Notes on a Minibinder Series Against a Calcium-Binding Protein

The target is a calcium-binding protein from Burkholderiaceae, and the stretch modelled here may be only one domain of it. Structures and outcomes alike are computed, not measured: each sequence change is judged by how favourably a structure prediction model rates the resulting interface.

Target sequence: MEEQLSLPFKACVRKTMASSPLPAGEQVSVTALAHGDLCRVGIFVWARWGERDVVAPLAQLVPVASNKPTRVVVADWHYWYDQNYAF

The site combines a loop around Met17 to Pro21, strand residues including Ala34, His35, Phe44, Trp46 and Arg52 to Val55, a second loop through Leu38 to Val41, and two helix tyrosines, Tyr81 and Tyr85. It therefore offers greasy and aromatic surface, two positive charges (Arg40 and Arg52) and exposed backbone.

The binder is a 92-residue helical minibinder. Helix 2 lies across the middle of the site, with helices 1 and 3 also making contacts. Each design below is compared with the parent sequence, meaning the best one so far.

Starting binder sequence: SMEEALEAVLKFIRKIGGKMSPEAEELIVPIVKQFFGGPKSQRKDLEKWIKSYAPENKQVLRNFYELLKKEKKFRNSKEVKEFLKFLKKALN

Computed backbone of the complex, before any changes:
């Protein structure tokens, strides 16, 4: 799932989430996976937001002008995440 | 080390998963990753973010604080003690 992310990539924040300080519509640079994830709640990434580095859920972020493998992987993740949220 | 503490705290979160909803875990995990995996210089921003939480989200973190504080395997961990001190300040 996350194996094909080409880091770094630019992304837009698609919605607010309680798990992240990022406001909807902001543009960030996704710089790394947030390692050490043994938890059931999905994929977190390090995102450069202005002068800050924050941890945010990958589900919050939409790649902008990134390569096709990154767009596909993130879109696949959004699909699975959104189905779990809908259920 | 901070990296070792991160792994141990994430394992602890998995262990107590039955006492937490997935929503609570989703709130806690990025805070833990940010504190242990991020630069010390950005802890003030993390504190400000936690202080801005709605009361129900703060209560999730208070519950986690109490569970973590009671865990015997962390009582000699400098890193976890530092995190507990940080959380107490942020939730005050």
């Amino acid at each position: 799932m996350e194996e094909q992310l080409s880091l770094p990539f630019k992304a837009c924040v698609r919605k607010t989430m309680a798990s992240s300080p990022l406001p909807a519509g902001e543009q960030v640079s996704v710089t790394a996976l947030a390692h050490g994830d043994l938890c059931r709640v999905g994929i977190f990434v390090w995102a450069r937001w202005g002068e800050r580095d924050v941890v945010a859920p990958l589900a919050q972020l939409v790649p902008v002008a990134s390569n096709k493998p990154t767009r596909v992987v993130v879109a696949d993740w959004h699909y699975w995440y959104d189905q779990n949220y809908a259920f | 080390s901070m990296e070792e503490a991160l792994e141990a705290v994430l394992k602890f979160i998995r262990k107590i998963g039955g006492k937490m909803s997935p929503e609570a875990e989703e709130l806690i995990v990025p805070i833990v990753k940010q504190f242990f995996g991020g630069p010390k210089s950005q802890r003030k921003d993390l504190e400000k973010w936690i202080k801005s939480y709605a009361p129900e989200n703060k209560q999730v973190l208070r519950n986690f604080y109490e569970l973590l504080k009671k865990e015997k395997k962390f009582r000699n961990s400098k890193e976890v003690k530092e995190f507990l001190k940080f959380l107490k300040k942020a939730l005050n």

1. The swaps are Glu7 to Met and Ile13 to Thr, both in helix 1. In the parent sequence Glu7 has no lasting target contact, and Ile13 only grazes Cys39. The modelled interface holds steady, and the parent sequence stays. Met7 now rests on Gly36, but the binder's Leu10 loses its own contact there, while Thr13 touches nothing consistently. One contact probably just replaces another.

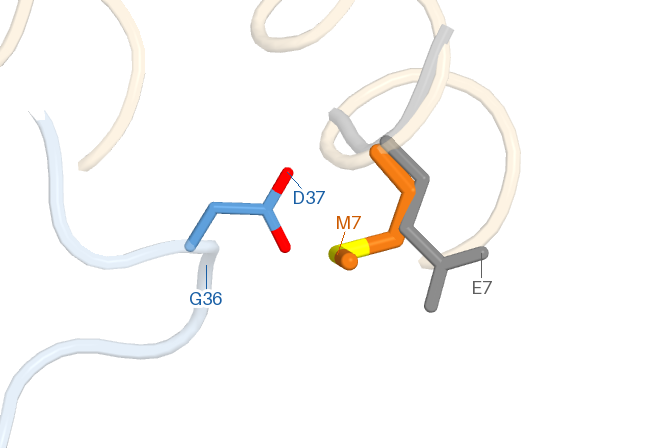
Close-up of Glu7 to Met near target residues Gly36 and Asp37, with the old side chain gray, the new one orange and the target blue. Only one of the repeated predictions is pictured each time, with dashes for its possible hydrogen bonds; a bond that most other predictions lack is treated as absent in the text.

2. This design swaps Ser21 to Tyr and Gly38 to Phe, both in binder loops. Ser21 sits at the edge of Arg40 and Gly38 at the edge of Trp46, each with only marginal contact. The modelled interface deteriorates sharply, so neither swap is kept. The model no longer places either new side chain dependably, which leaves no contacts to interpret. Two small loop residues become bulky aromatics at once, and crowding is a plausible cause.

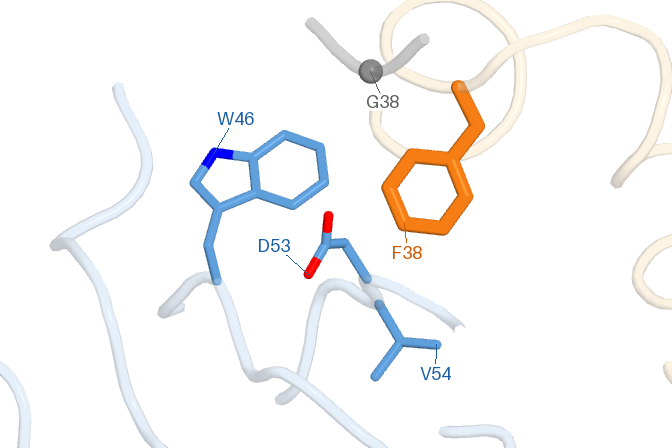
Close-up of Gly38 to Phe, with target residues Trp46, Asp53 and Val54.

3. Here Gly17 becomes Tyr in helix 1 and Asp45 becomes Tyr in helix 3. Gly17 hydrogen-bonds through its backbone to Arg40, while Asp45 lies against Arg52 and forms a salt bridge with it. The modelled interface is essentially unchanged, and the parent sequence stays. Tyr17 packs against Arg40 in place of the backbone bond; Tyr45 keeps its packing on Arg52 and hydrogen-bonds to Glu51, but loses the salt bridge. The new tyrosine contacts may offset what is lost.

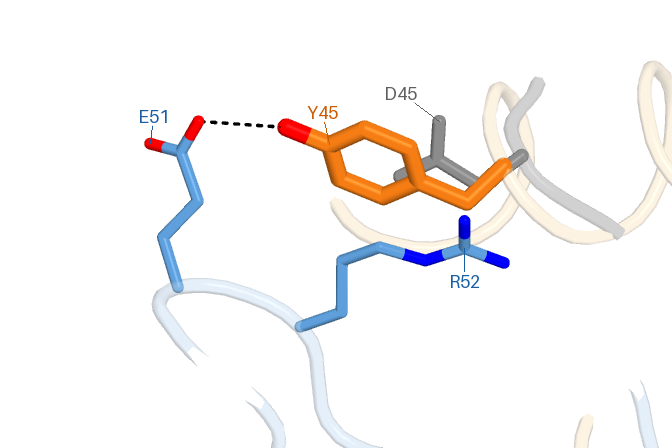
Close-up of Asp45 to Tyr, with target residues Glu51 and Arg52.

4. The swaps are Arg14 to Glu in helix 1 and Val29 to Met in helix 2. Arg14 leans on Leu38, and Val29 fits against Cys39, Val41 and Phe44. The modelled interface neither gains nor loses appreciably, and the parent sequence stays. Glu14 has no lasting contact, and Met29 keeps Cys39 and Phe44 but not Val41. Elsewhere, Leu6 reaches His35 as Leu10 leaves Gly36. Met is still greasy, which likely explains why position 29 accepts it.

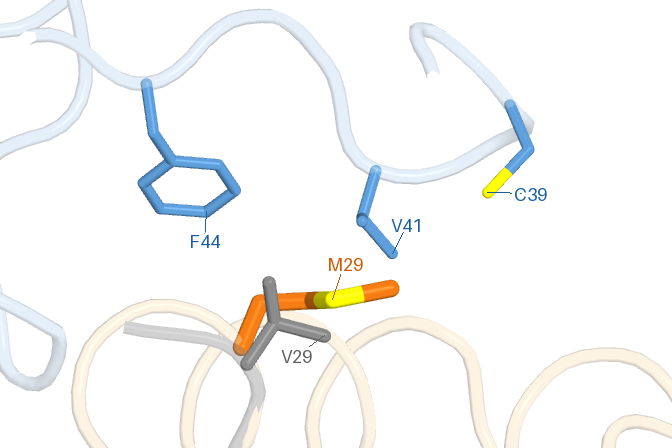
Close-up of Val29 to Met, with target residues Cys39, Val41 and Phe44.

5. Two helix 1 residues change: Leu10 to Arg and Arg14 to Lys. Leu10 packs on Gly36 and Arg14 on Leu38. The modelled interface deteriorates sharply, and the parent sequence stays. Neither new side chain has a dependable predicted position. Since Design 4 coped without Arg14, suspicion falls more on Leu10, where a charge replaces a greasy side chain, though the pair was not separated.

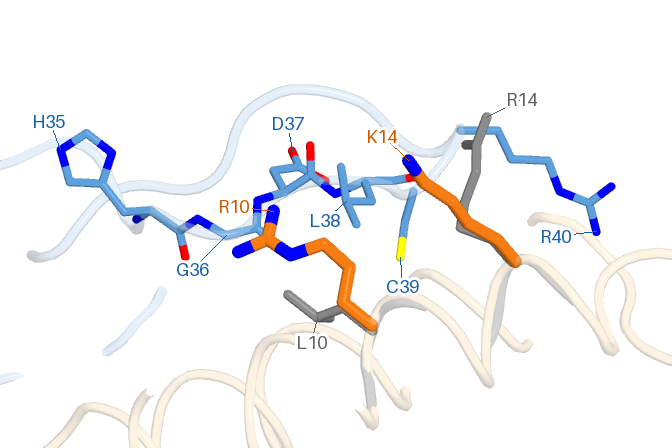
Close-up of Leu10 to Arg and Arg14 to Lys, laid onto the earlier design's pose, with target residues His35 to Arg40.

6. Lys33 in helix 2 becomes Ile, and Trp49 in helix 3 becomes Tyr. Lys33 hydrogen-bonds to the backbone of Ala34 and His35 and packs on Val55; Trp49 packs on Ser20 and Pro21. The modelled interface improves, and both swaps carry forward into a new parent sequence. Ile33 now covers Ala34, Trp46 and Val55, while Tyr49 keeps its packing and adds hydrogen bonds to the backbone of Ala18 and Ser20. Leu10 also shifts from Gly36 to His35. A greasy side chain on greasy surface and a polar ring beside exposed backbone both make sense, but their shares are unknown.

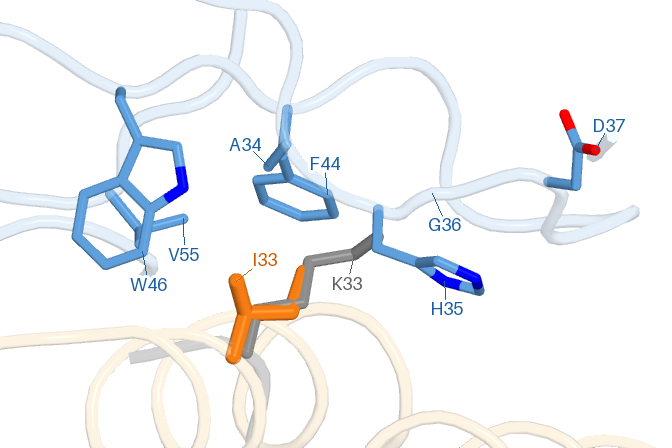
Close-up of Lys33 to Ile, with target residues including Ala34, Trp46 and Val55.

7. The swaps are Pro30 to Leu in helix 2 and Gln42 to Ala in helix 3. Pro30 packs on Ser19, Phe44 and Val55. Gln42 packs on Arg52 and Asp53 and hydrogen-bonds to the backbone of Asp53. The modelled interface deteriorates sharply, and the parent sequence stays. Leu30 keeps its neighbours and adds Ser20, but Ala42 has no lasting contact. Ile33 also loses Trp46. The missing polar contact at 42 may contribute, though the contacts alone don't account for so large a drop.

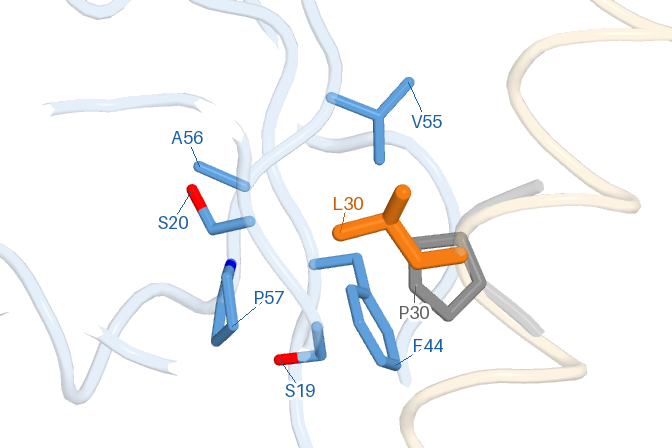
Close-up of Pro30 to Leu, with target residues including Ser19, Ser20, Phe44 and Val55.

8. Neighbouring helix 2 residues change: Val29 to Thr and Pro30 to Ala. In the current parent sequence Val29 packs on Phe44, and Pro30 on Ser19, Phe44 and Val55. The modelled interface improves, and both swaps carry forward. Thr29 still meets Phe44; Ala30 keeps Ser19 and Phe44 but gives up Val55. Elsewhere, Arg14 gains a salt bridge with Asp37, and Glu26 hydrogen-bonds to Ser19, while Leu27 leaves Ala18. The added polar contacts may outweigh the packing lost, but the two swaps cannot be told apart.

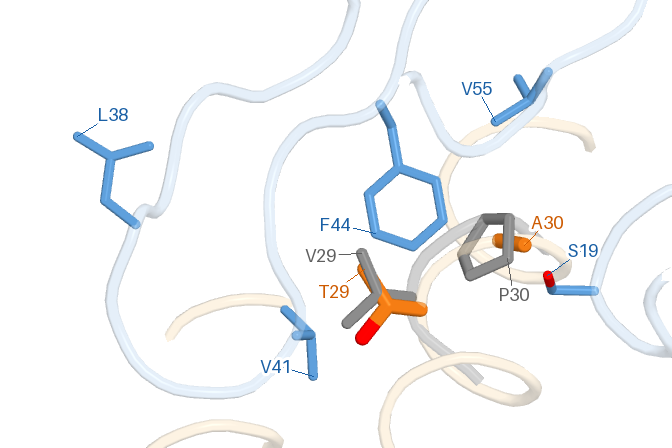
Close-up of Val29 to Thr and Pro30 to Ala, with target residues including Ser19, Phe44 and Val55.

9. Pro22, at the start of helix 2, becomes Phe, and Asn57 in helix 4 becomes Asp. Pro22 packs on Arg40 and Tyr85; Asn57 only skims Ala18. The modelled interface stays level, and the parent sequence keeps Pro22 and Asn57. Phe22 moves onto Val41, Tyr81 and Tyr85, while Asp57 has the same slight contact as before. Arg14 loses its salt bridge with Asp37, and Glu26 its bond to Ser19. Those losses may cancel the new aromatic packing.

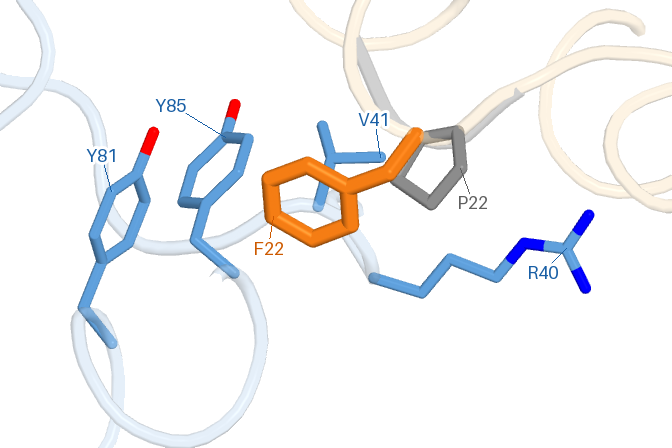
Close-up of Pro22 to Phe, with target residues Arg40, Val41, Tyr81 and Tyr85.

10. Two helix 2 glutamates change: Glu25 to Gln and Glu26 to Met. Glu25 forms a salt bridge with Arg40 and packs on Val41. Glu26 hydrogen-bonds to Ser19 and Tyr81 and packs on Ser19 and Phe44. The modelled interface deteriorates, and the parent sequence stays. Gln25 keeps only Val41. Met26 packs on Met17, Phe44, Pro57 and Tyr81 but makes no hydrogen bonds. Extra greasy contact apparently does not repay the lost charge and polar contacts.

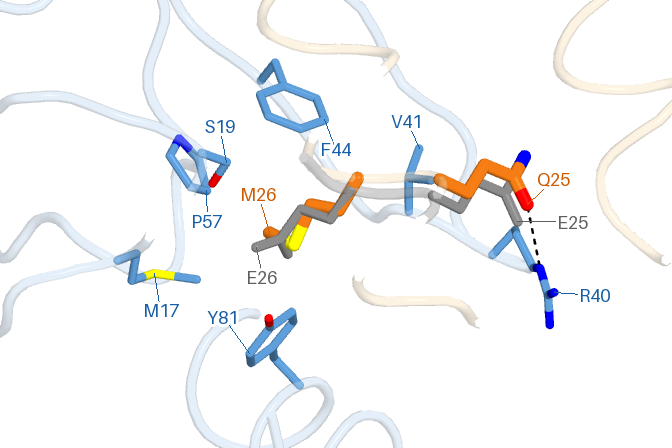
Close-up of Glu25 to Gln and Glu26 to Met, with target residues including Ser19, Arg40, Val41 and Tyr81.

11. Glu26 becomes Pro, and Pro39, in the loop before helix 3, becomes Lys. Glu26 has the same hydrogen bonds to Ser19 and Tyr81, and Pro39 only brushes Asp53. The modelled interface deteriorates, and neither swap is kept. Pro26 retains just a contact with Val41. Lys39 pairs with Asp53 but sits near the like charge of Arg48, and Gln42 loses its packing on Arg52. Proline's side chain cannot hydrogen-bond as Glu's does, a likely part of the cost.

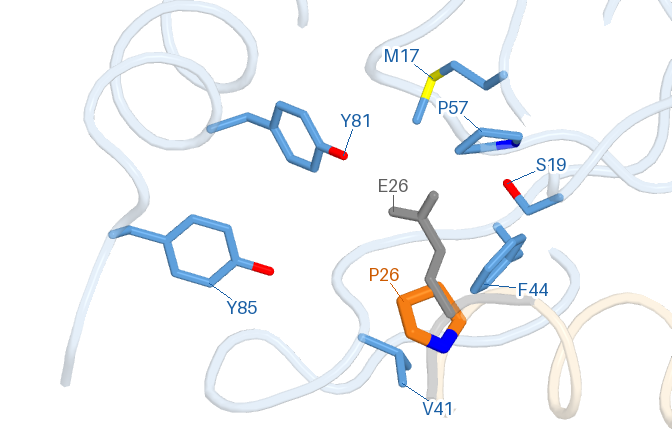
Close-up of Glu26 to Pro, with target residues including Ser19, Val41, Phe44 and Tyr81.

12. The swaps are Ala30 to Pro, restoring the starting residue, and Gln42 to Met. Ala30 packs on Ser19 and Phe44; Gln42 packs on Arg52 and hydrogen-bonds to the backbone of Asp53. The modelled interface deteriorates, and the parent sequence stays. Pro30 regains Val55, and Met42 packs on Trp46 and Asp53. However, Glu26 loses Ser19 and Arg14 loses Asp37. Met also cannot supply the hydrogen bond that Gln makes, which may matter here.

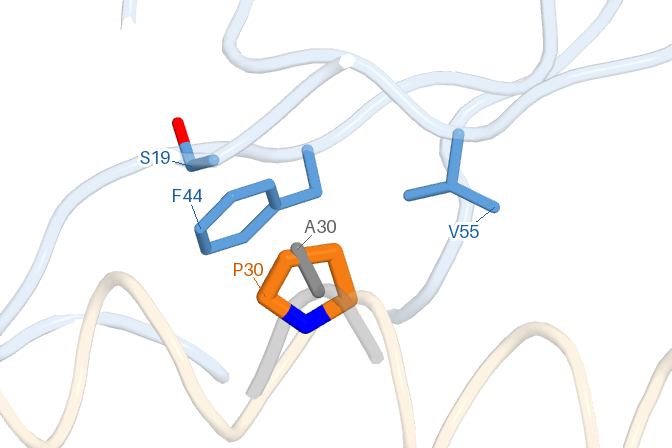
Close-up of Ala30 to Pro, with target residues Ser19, Phe44 and Val55.

13. Pro22 to Phe returns, this time with Gln42 to Glu. Pro22 packs on Arg40 and Tyr85, and Gln42 has the contacts described in Design 12. The modelled interface improves, and both swaps carry forward. Phe22 again packs on Val41, Tyr81 and Tyr85. Glu42 keeps the backbone bond to Asp53 and adds a salt bridge with Arg52. Tyr49 also gains contact with Met17 and Ala18, though Arg14 loses Asp37. Opposite charges at 42 and Arg52 offer a plausible reason, but Phe22 may share in the gain.

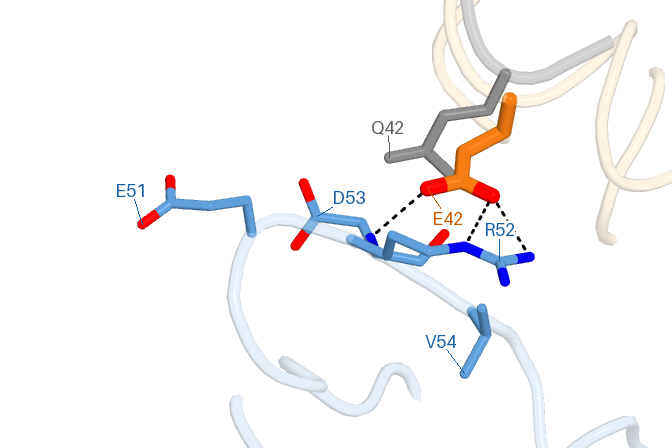
Close-up of Gln42 to Glu, with target residues Glu51, Arg52, Asp53 and Val54.

14. Glu23 in helix 2 becomes Met, and Glu42 becomes Asn. Glu23 packs on Tyr85, while Glu42 holds Arg52 by its salt bridge and the backbone of Asp53 by a hydrogen bond. The modelled interface deteriorates, and the parent sequence stays. Met23 still packs on Tyr85. Asn42 keeps the backbone bond but, being uncharged, loses the salt bridge, a likely contributor. Ile33 also leaves Trp46.

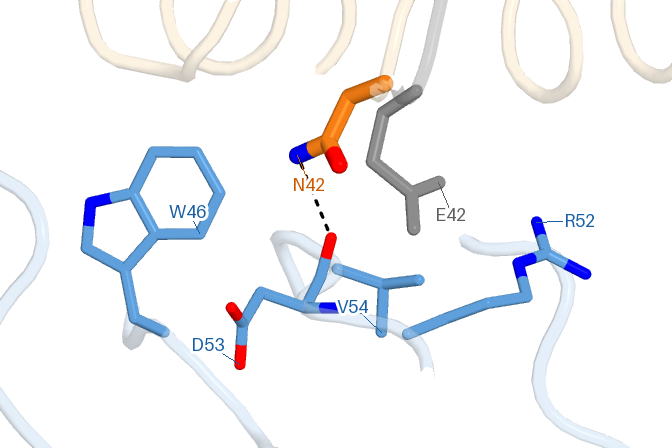
Close-up of Glu42 to Asn, with target residues Trp46, Arg52, Asp53 and Val54.

15. Ile13 becomes Val, and Glu25 becomes Ala. Ile13 has no lasting contact; Glu25 packs on Arg40 and Val41 and forms a salt bridge with Arg40. The modelled interface is little altered, and the parent sequence stays. Val13 remains without contact, and Ala25 merely grazes Val41. Gly17 loses its backbone bond to Arg40, while Leu6 gains His35. The contacts don't show why losing a salt bridge costs so little.

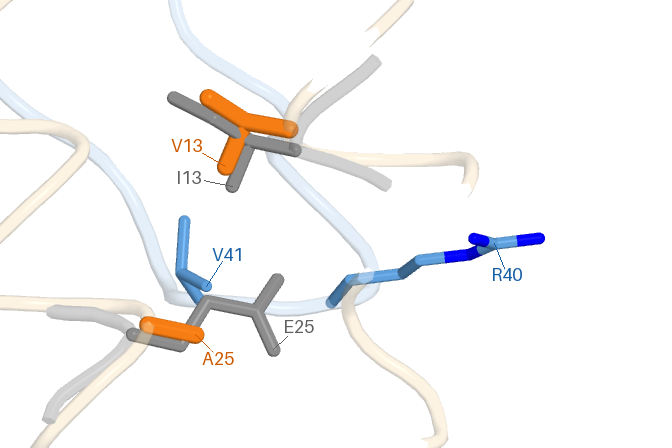
Close-up of Ile13 to Val and Glu25 to Ala, with target residues Arg40 and Val41.

16. Phe22 goes back to Pro, and Glu42 becomes Phe. Phe22 packs on Val41, Tyr81 and Tyr85; Glu42 has its salt bridge with Arg52 and its bond to the backbone of Asp53. The modelled interface deteriorates sharply, and the parent sequence stays. Pro22 barely reaches Tyr85, and Phe42 packs on Trp46 and Asp53. Gln34 also loses its bond to the backbone of Asp53. Aromatic packing is probably a poor substitute for Glu42's charge, though both swaps may contribute.

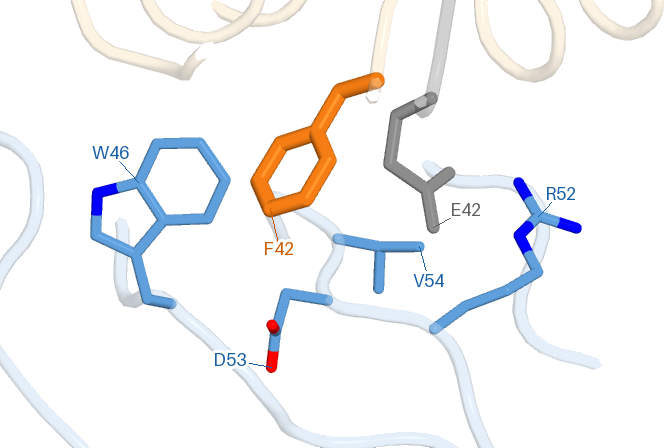
Close-up of Glu42 to Phe, with target residues Trp46, Arg52, Asp53 and Val54.

The overall best is the sequence from Design 13, which carries Pro22 to Phe, Val29 to Thr, Pro30 to Ala, Lys33 to Ile, Gln42 to Glu and Trp49 to Tyr. Its modelled interface is far better than that of the starting binder.

Final binder sequence: SMEEALEAVLKFIRKIGGKMSFEAEELITAIVIQFFGGPKSERKDLEKYIKSYAPENKQVLRNFYELLKKEKKFRNSKEVKEFLKFLKKALN

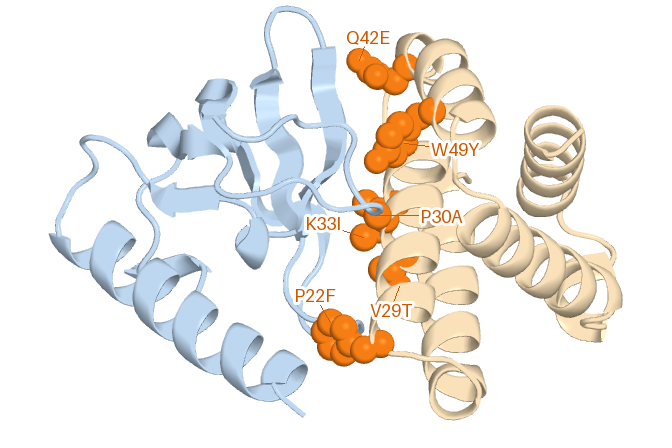
The whole final complex, with the target pale blue, the binder pale orange and the side chains that differ from the start shown as orange spheres.

What this target wants, as far as the predictions go, is a helix 2 that mixes greasy and acidic side chains, backed by an acidic helix 3. Because swaps came in pairs, most of these lessons are shared ones.

Position 42 gives the most consistent signal. The predictions favor Glu, which can meet both Arg52 and the backbone of Asp53; designs with Ala, Met, Asn or Phe there all fare worse than their parents. Asp45 also pairs with Arg52, although Tyr was tolerated there. Position 26 favors Glu, near Ser19 and the helix tyrosines, over Met or Pro.

Ile33 suits the greasy patch of Ala34, Phe44, Trp46 and Val55, and Tyr49 suits the exposed backbone from Met17 to Ser20. Phe22 suits Val41, Tyr81 and Tyr85, though its benefit appeared only alongside Glu42. Small Ala is favored at 30 over Pro or Leu, while position 29 accepts Val, Met or Thr. Glu25 pairs with Arg40 but looks dispensable.

The things to avoid are a charge in place of Leu10, bulky aromatics at loop positions 21 and 38, and trading the polar contacts at 26 and 42 for greasy packing.